The target is a Nudix hydrolase domain-containing protein from Actinomycetes.

Target sequence: MTSSQDARRTQRLGAYAVVVVDDERGVPHLLLTRVSPSGYPAGWWALPGGGVEHGESPHDAVLRELHEETGLAATTSRLVDVHDVHTVAPGRDDRFEDYHGVHLLYAVTVEGAGPGRPLPAPRVVEVDGTADVAAWLPLDHVDDGERRLLPAVQHALDHLDQYR

Starting minibinder sequence: MSSYEKMEELFKKAKGMSLEEALEFVEEQTGADLEDIEDQDPYAVNPDDLSPDNPKDFAALLARAVRQYHRRQGR

Co-folded model of the target and the binder:
């Protein structure tokens, strides 16, 4: 017999972009998004990314999500790491799930960025999506106590040399 | 009724309340003292072994969901 807990188990594969770019003064910035009011957990800061759809390669997912959430186009991407989270939380329909998210983390470069160039301006493209803000944050201000960061952001910060 | 179904029932009722009323409702329904429960990130690095079948964990998970819902409402 399947237990009620087995029926609640959800496993999702996601692909996320770690984009680190120096601004025109040489100050390194990390590209982040903020979870929209309709998302969960709302107001927390995340790496650009999201679920890999059925039949979609994770590479294509990270490119798609990057554009949807930031308006930026990737020029390169490289799979670097895997991170995961396991928790119980309500989904979109208020159904509580025993959720296991498996996150593929890509080192990504973006169009318009490069030595001596200003950072390309991000803008959330997807209407009613899970992100409402996209921003470059100076690395020394990402974890400065002003923001709640999803665990994948902190994980990427702790291993940032792998994404450069 | 599973612990998950019970949590969903309570959460749906709490969504119709103010934050203060919703948290008082959670304390009444679970017997928990939410002043002792920290606002916890559902995706935090700390181990999240919370189970809806554990009464203290049930209250923590439900309170977390209530607080996050009201945060989304700009409250």
């Amino acid at each position: 017999m399947t237990s009620s807990q087995d029926a609640r188990r959800t496993q999702r594969l996601g692909a996320y972009a770690v984009v680190v770019v120096d601004d025109e003064r040489g100050v390194p910035h990390l590209l982040l998004t903020r979870v929209s009011p309709s998302g969960y957990p709302a107001g927390w800061w995340a790496l650009p990314g999201g679920g890999v759809e059925h039949g979609e390669s994770p590479h294509d997912a990270v490119l798609r999500e990057l554009h949807e959430e930031t308006g930026l186009a990737a020029t390169t991407s490289r799979l670097v790491d895997v991170h995961d989270v396991h928790t119980v939380a309500p989904g979109r329909d208020d159904r509580f799930e025993d959720y296991h998210g498996v996150h593929l983390l890509y080192a990504v470069t973006v169009e318009g960025a490069g030595p001596g160039r200003p950072l390309p301006a991000p803008r959330v493209v997807e209407v009613d999506g899970t992100a409402d803000v996209a921003a470059w944050l100076p690395l020394d201000h990402v974890d400065d106590g002003e923001r709640r960061l999803l665990p994948a952001v902190q994980h990427a910060l702790d291993h940032l040399d792998q994404y450069r | 009724m599973s612990s998950y179904e019970k949590m969903e029932e309570l959460f749906k009722k709490a969504k119709g309340m103010s934050l203060e009323e919703a948290l008082e409702f959670v304390e009444e329904q679970t017997g928990a003292d939410l002043e002792d429960i920290e606002d916890q990130d559902p995706y935090a690095v700390n181990p999240d072994d919370l189970s809806p079948d554990n009464p203290k964990d049930f209250a923590a998970l439900l309170a977390r969901a209530v607080r996050q819902y009201h945060r989304r409402q700009g409250r």

Every structure here, like every gain, loss or tie in binding, is a computational estimate rather than a measurement.

Introduced into the starting binder, our first template, E8->F produces a large loss in predicted binding. The glutamate, on helix 1, forms a salt bridge with target R8, lies against R95 and F96, and hydrogen bonds to the F96 backbone. Phenylalanine can make neither polar interaction, which may be why the design has no reliable pose.

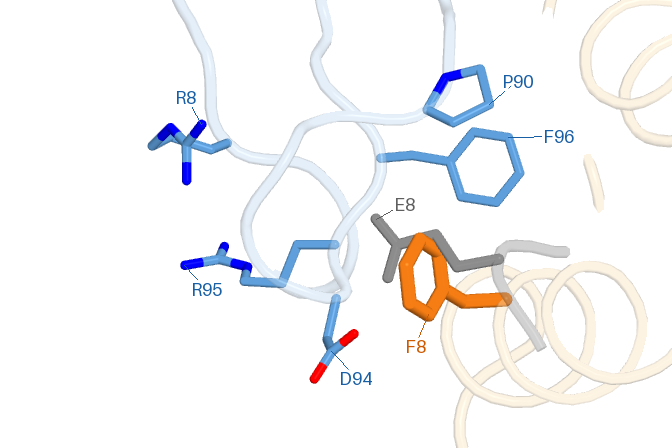
E8->F near target R8, R95 and F96, with the old side chain gray, the new one orange and target residues blue. These views use one predicted model apiece and draw its polar contacts as dashes; the description keeps to bonds found in a majority of the models.

If you make A65->I, predicted binding goes down sharply. This helix 3 alanine sits against target P90 and F96. With isoleucine the binder cannot be placed with confidence, suggesting too little room for a branched side chain.

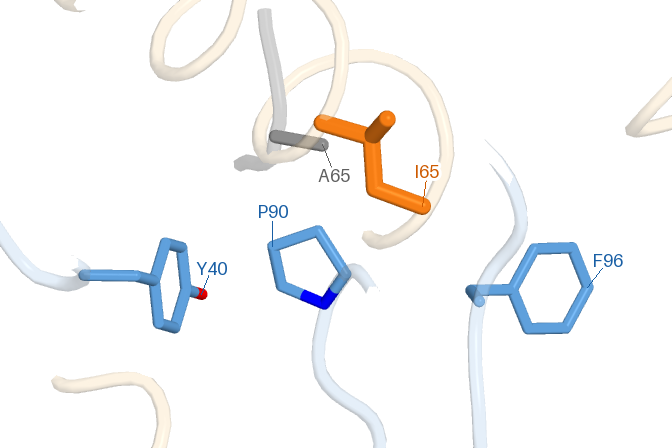
A65->I beside target Y40, P90 and F96.

Next is R64->F. Predicted affinity: improved. The arginine on helix 3 only grazes target T87, whereas phenylalanine settles against Y40, P41 and W44. Those aromatic and proline rings plausibly suit a flat, nonpolar partner. Although binder P42 loses its backbone hydrogen bond to target T87, this design becomes the template.

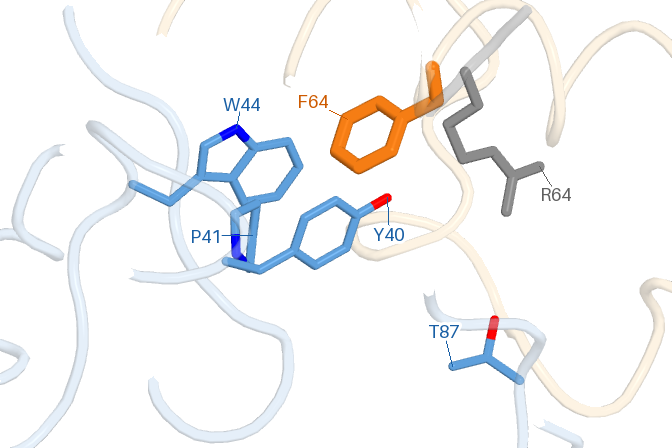
R64->F with target Y40, P41, W44 and T87.

Introduced into the new template, F64->A produces a large predicted loss. Alanine retains only a faint contact with target Y40 and no longer reaches P41 or W44, supporting the idea that covering this patch matters.

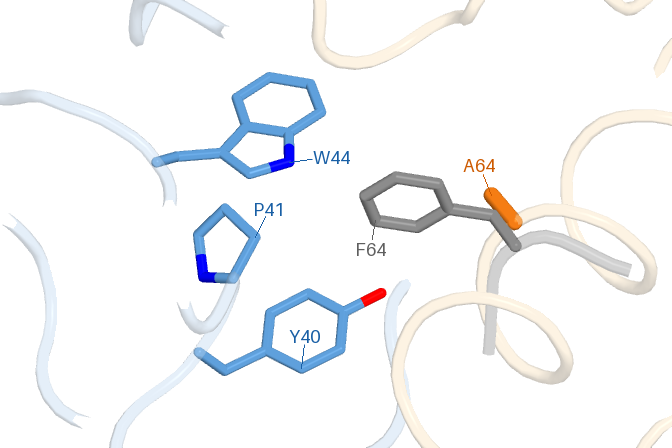
F64->A facing target Y40, P41 and W44.

If you make Y43->M, predicted binding stays about where it is. In the binder's loop, methionine keeps the tyrosine's contacts with target W44 and T87 and trades Y40 for P41. A long nonpolar side chain can apparently stand in for this ring. The template keeps Y43.

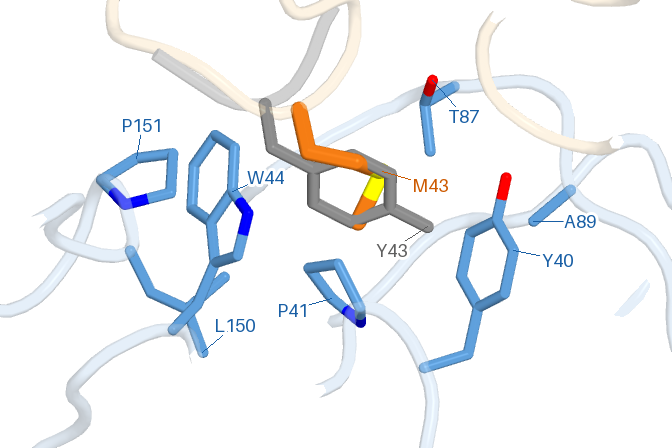
Y43->M among target residues including Y40, P41, W44 and T87.

Now E5->T + P47->V. Predicted affinity: much worse. Binder E5 on helix 1 merely brushes target R8, while P47 in the loop rests on target V85 and T87. The design has no dependable pose. Losing the rigid proline is a plausible cause, but the two effects cannot be separated.

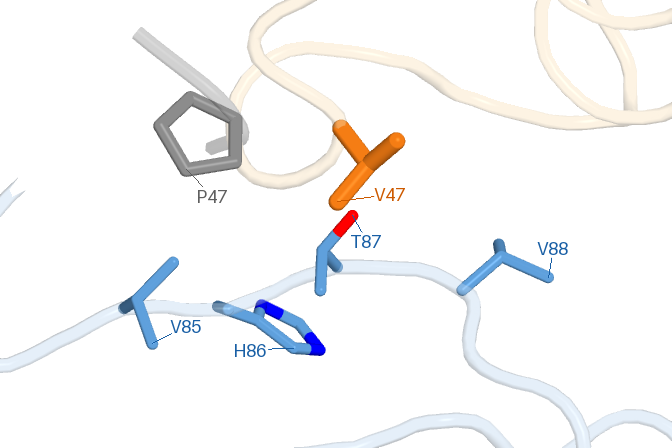
P47->V laid onto the template's pose, with target V85, H86, T87 and V88.

In the template, Y4->W produces a gain in predicted binding. Tryptophan, near the start of helix 1, keeps the tyrosine's contacts with target R8, V88, F96 and D98 and adds E97, so its broader ring probably covers this surface better. Binder P47 also picks up target H86 and V88 while leaving V85. W4 joins F64 in the template.

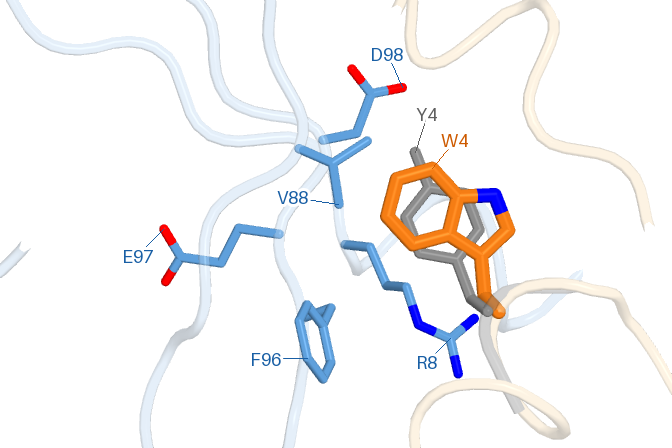
Y4->W against target R8, V88, F96, E97 and D98.

If you make L61->M, modelled binding falls steeply. Leucine on helix 3 presses against target V88, but methionine only skims V88 and F96. Binder W4 also loses target R8, E97 and D98. The longer, more flexible chain may seat poorly and disturb helix 1.

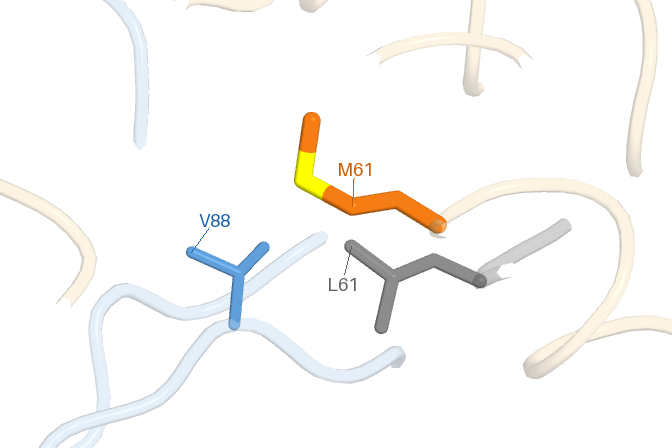
L61->M next to target V88.

Next is P47->T. Predicted affinity: much worse. The proline lies across target H86, T87, V88 and D98, and with threonine no convincing pose emerges. Proline restricts the backbone as well as offering a nonpolar ring, so it may hold the binder's loop in a shape that fits these strands.

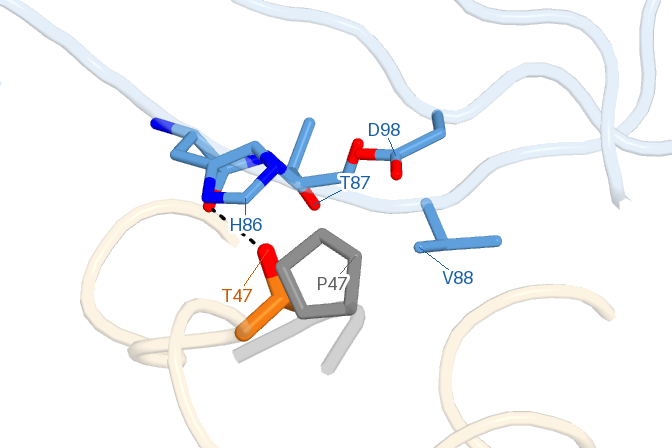
P47->T with target H86, T87, V88 and D98.

Introduced together, K12->E + D48->E produce a large predicted loss. On helix 1, a lysine resting on target D94 becomes a glutamate that hardly meets it. In the loop, an aspartate near the like charge of target D98 becomes one that just reaches H86. Binder K15 also loses its packing with target D94, and binder E8 its salt bridge to target R8. Repulsion from D94 could contribute, though neither mutation is tested alone.

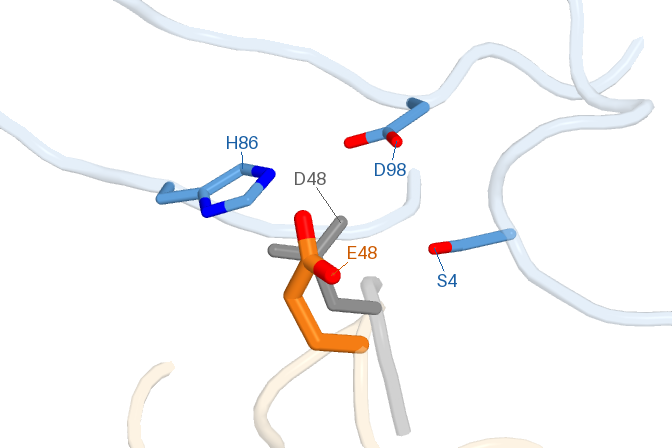
D48->E near target S4, H86 and D98.

If you make P47->L + R71->M, predicted binding goes down. Methionine on helix 3 keeps the arginine's contact with target A42. Leucine, however, leaves the proline's site for target P41, W44 and P151, while binder Y43 loses target P41, W44 and T87. The rearranged loop looks the likelier cause, though this pair cannot establish that.

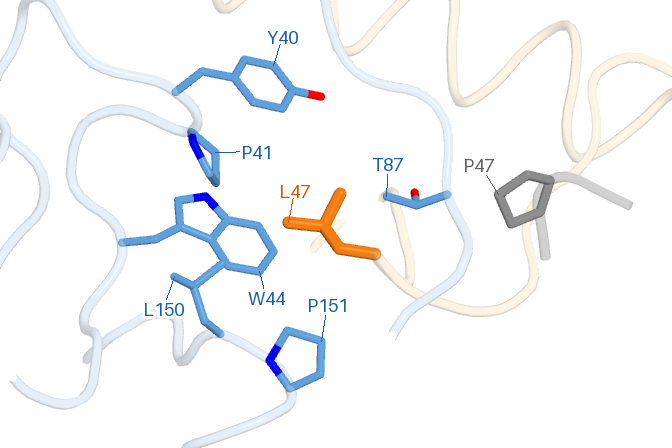
P47->L near target P41, W44 and P151, with the old binder laid onto the new pose.

Now E8->L + F11->A. Predicted affinity: much worse. Binder E8 forms salt bridges with target R8 and R95 and a hydrogen bond to the F96 backbone, while binder F11 leans on target D94 and F96. The design has no trustworthy pose, perhaps because helix 1 gives up polar anchoring and nonpolar bulk at once.

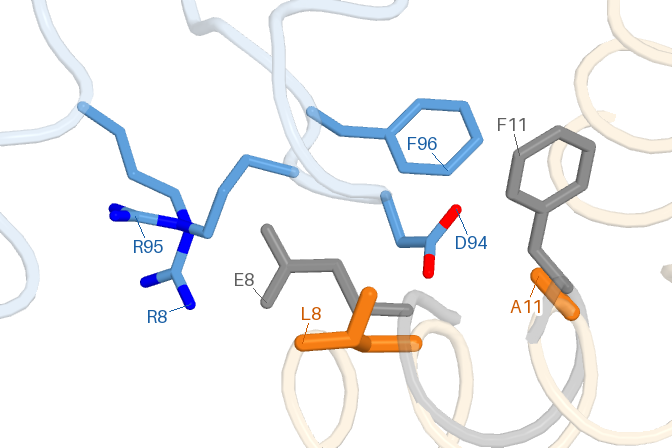
E8->L + F11->A laid onto the template's pose, with target R8, D94, R95 and F96.

Introduced into the template, F64->L produces a large loss in predicted binding. Where phenylalanine spans target Y40, P41 and W44, leucine leaves the binder's placement uncertain. Being hydrophobic seems insufficient here, and the ring's reach and flat face probably count too.

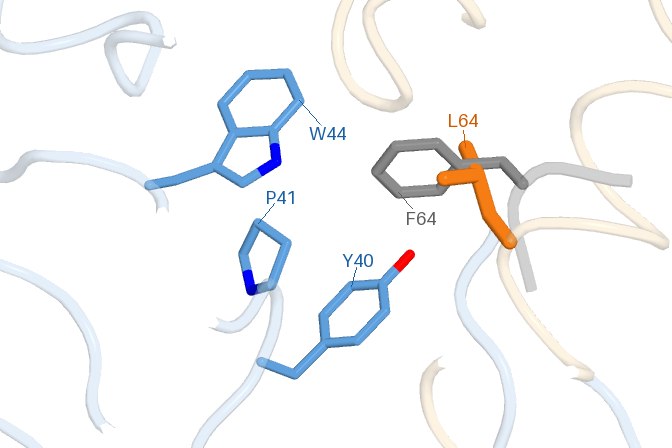
F64->L beside target Y40, P41 and W44.

If you make P42->N + L50->Y, predicted binding drops a long way. Both lie in the binder's loop. Asparagine keeps little of the proline's contact with target W44, and neither residue at position 50 engages the target consistently. Binder W4 loses target R8 and F96, and binder E8 its salt bridge to R8, so either mutation may be unsettling helix 1 from a distance.

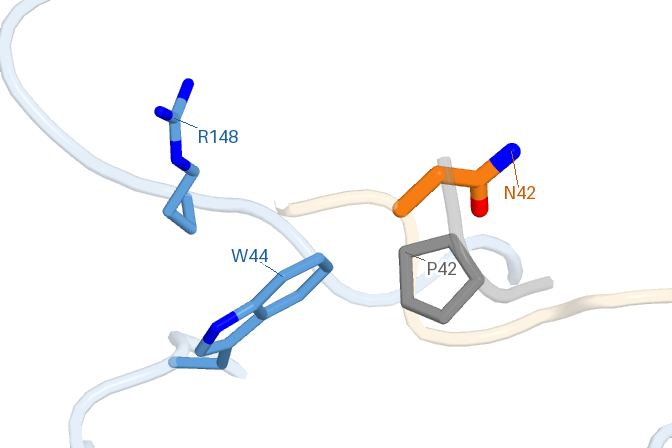
P42->N with target W44 and R148.

Next is L61->V + R71->D. Predicted affinity: improved. Valine keeps the contact with target V88 and adds F96, while aspartate gives up target A42 and finds no lasting partner. Elsewhere, binder S2 gains a hydrogen bond to target S4. The compact valine may fit better, and removing R71 may ease repulsion from target R148, its neighbour in the starting design. Neither mutation can take sole credit, and both enter the template.

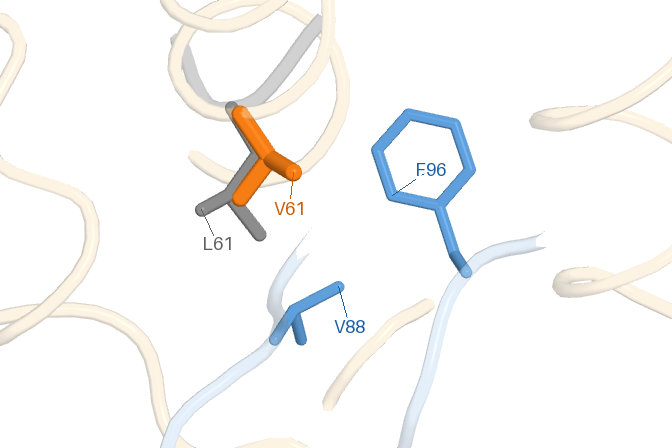
L61->V against target V88 and F96.

In this template, P47->S produces a large predicted loss. The proline now makes a backbone hydrogen bond to target Q5 besides lying on H86, T87, V88 and D98. Serine manages only a glancing contact with H86, and binder P42 lets go of target W44 and T87, as might happen if the loop lost its shape.

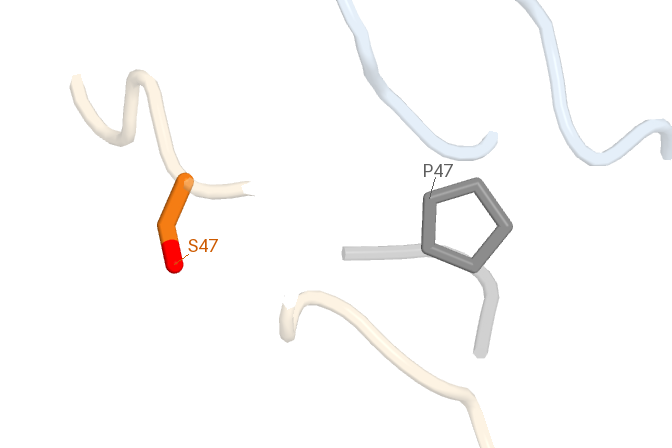
P47->S, with the old binder laid onto the new pose and no target residue near enough to draw.

If you make P47->L alone, predicted binding goes down sharply. The pose shifts, and leucine moves to target P41 and W44 with a backbone hydrogen bond to T87. Binder P42 loses its own hold on W44 and T87. New hydrogen bonds from binder D48 and D49 to the target H86 backbone apparently do not compensate.

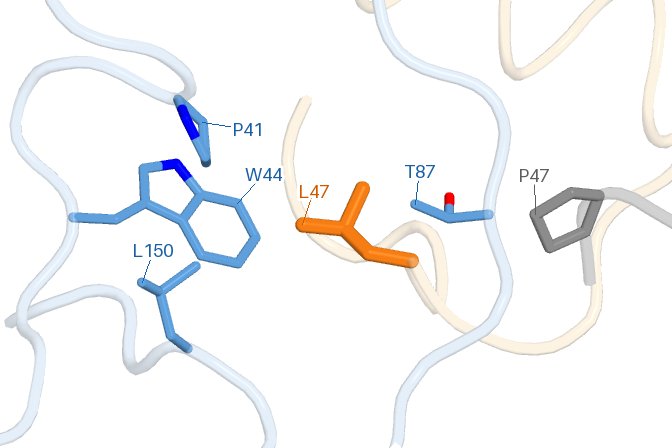
P47->L with target P41, W44, T87 and L150, the old binder laid onto the new pose.

Now Q68->N. Predicted affinity: worse. The shorter amide on helix 3 still meets target Y40 and P41 and hydrogen bonds to the A42 backbone, but no longer nestles against A42. Binder R72 also loses its hydrogen bond to the target G39 backbone. Glutamine's extra carbon seems to give better spacing.

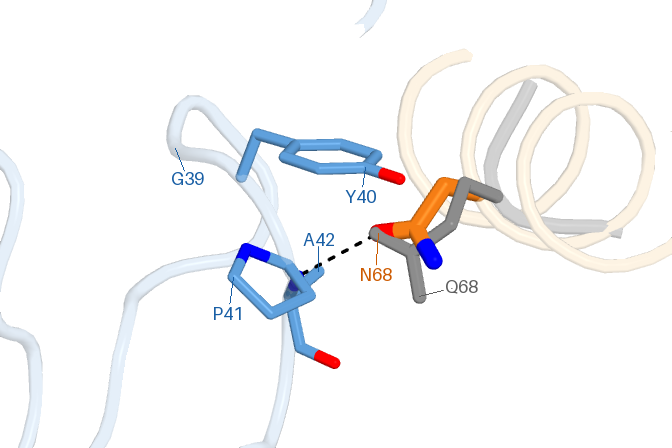
Q68->N beside target G39, Y40, P41 and A42.

Introduced into the template, L50->G produces a large loss in predicted binding. In this template the loop leucine rests on target V88, and glycine has no side chain to replace it. Binder D48 also loses its hydrogen bond to target Q5. Lost packing and a floppier loop may both contribute.

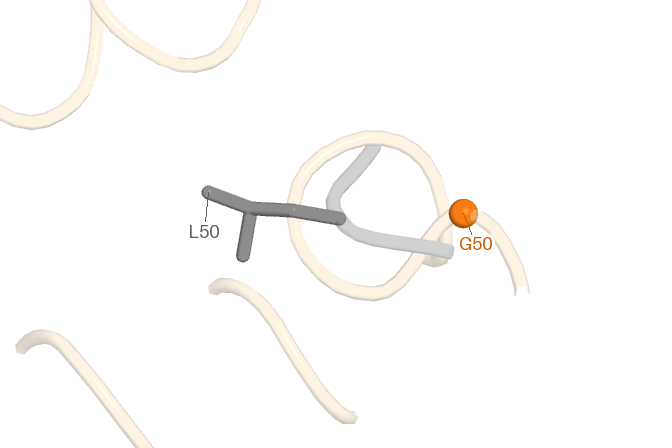
L50->G, with the old binder laid onto the new pose and no target residue in drawing range.

The top-ranked design in the series carries Y4->W + L61->V + R64->F + R71->D. It has a confidently modelled interface and is predicted to bind far better than the start.

Its sequence: MSSWEKMEELFKKAKGMSLEEALEFVEEQTGADLEDIEDQDPYAVNPDDLSPDNPKDFAAVLAFAVRQYHDRQGR

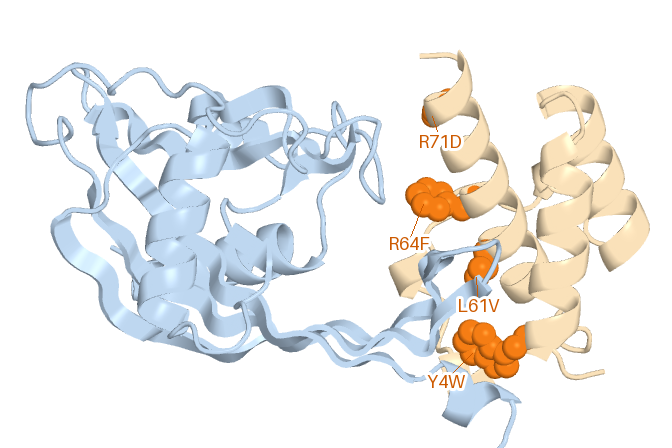
The whole final complex, with the target pale blue, the binder pale orange and side chains that differ from the start as orange spheres.

The predictions favor a binder that covers two target patches, one around V88 and F96 and the other formed by Y40, P41 and W44. Helix 1 serves the first, with a broad aromatic at position 4 and a glutamate at 8 that pairs with target R8 and R95. Binder M7 and F11 add packing on target F96, and binder K12 and K15 meet the acidic target D94, although none of these four is varied alone.

On helix 3, the predictions favor a small alanine at 65 and a branched aliphatic residue at 61, with valine ranking best when accompanied by aspartate at 71. The second patch is best served by phenylalanine at binder position 64 and glutamine at 68. The binder's loop does best with proline at 47 and leucine at 50, while position 43 accepts tyrosine or methionine.

The changes to avoid, by these predictions, are replacing the binder's P47, putting a nonpolar residue at 8, removing the ring at 64, enlarging 65 to isoleucine, shortening 68, and using methionine at 61 or glycine at 50.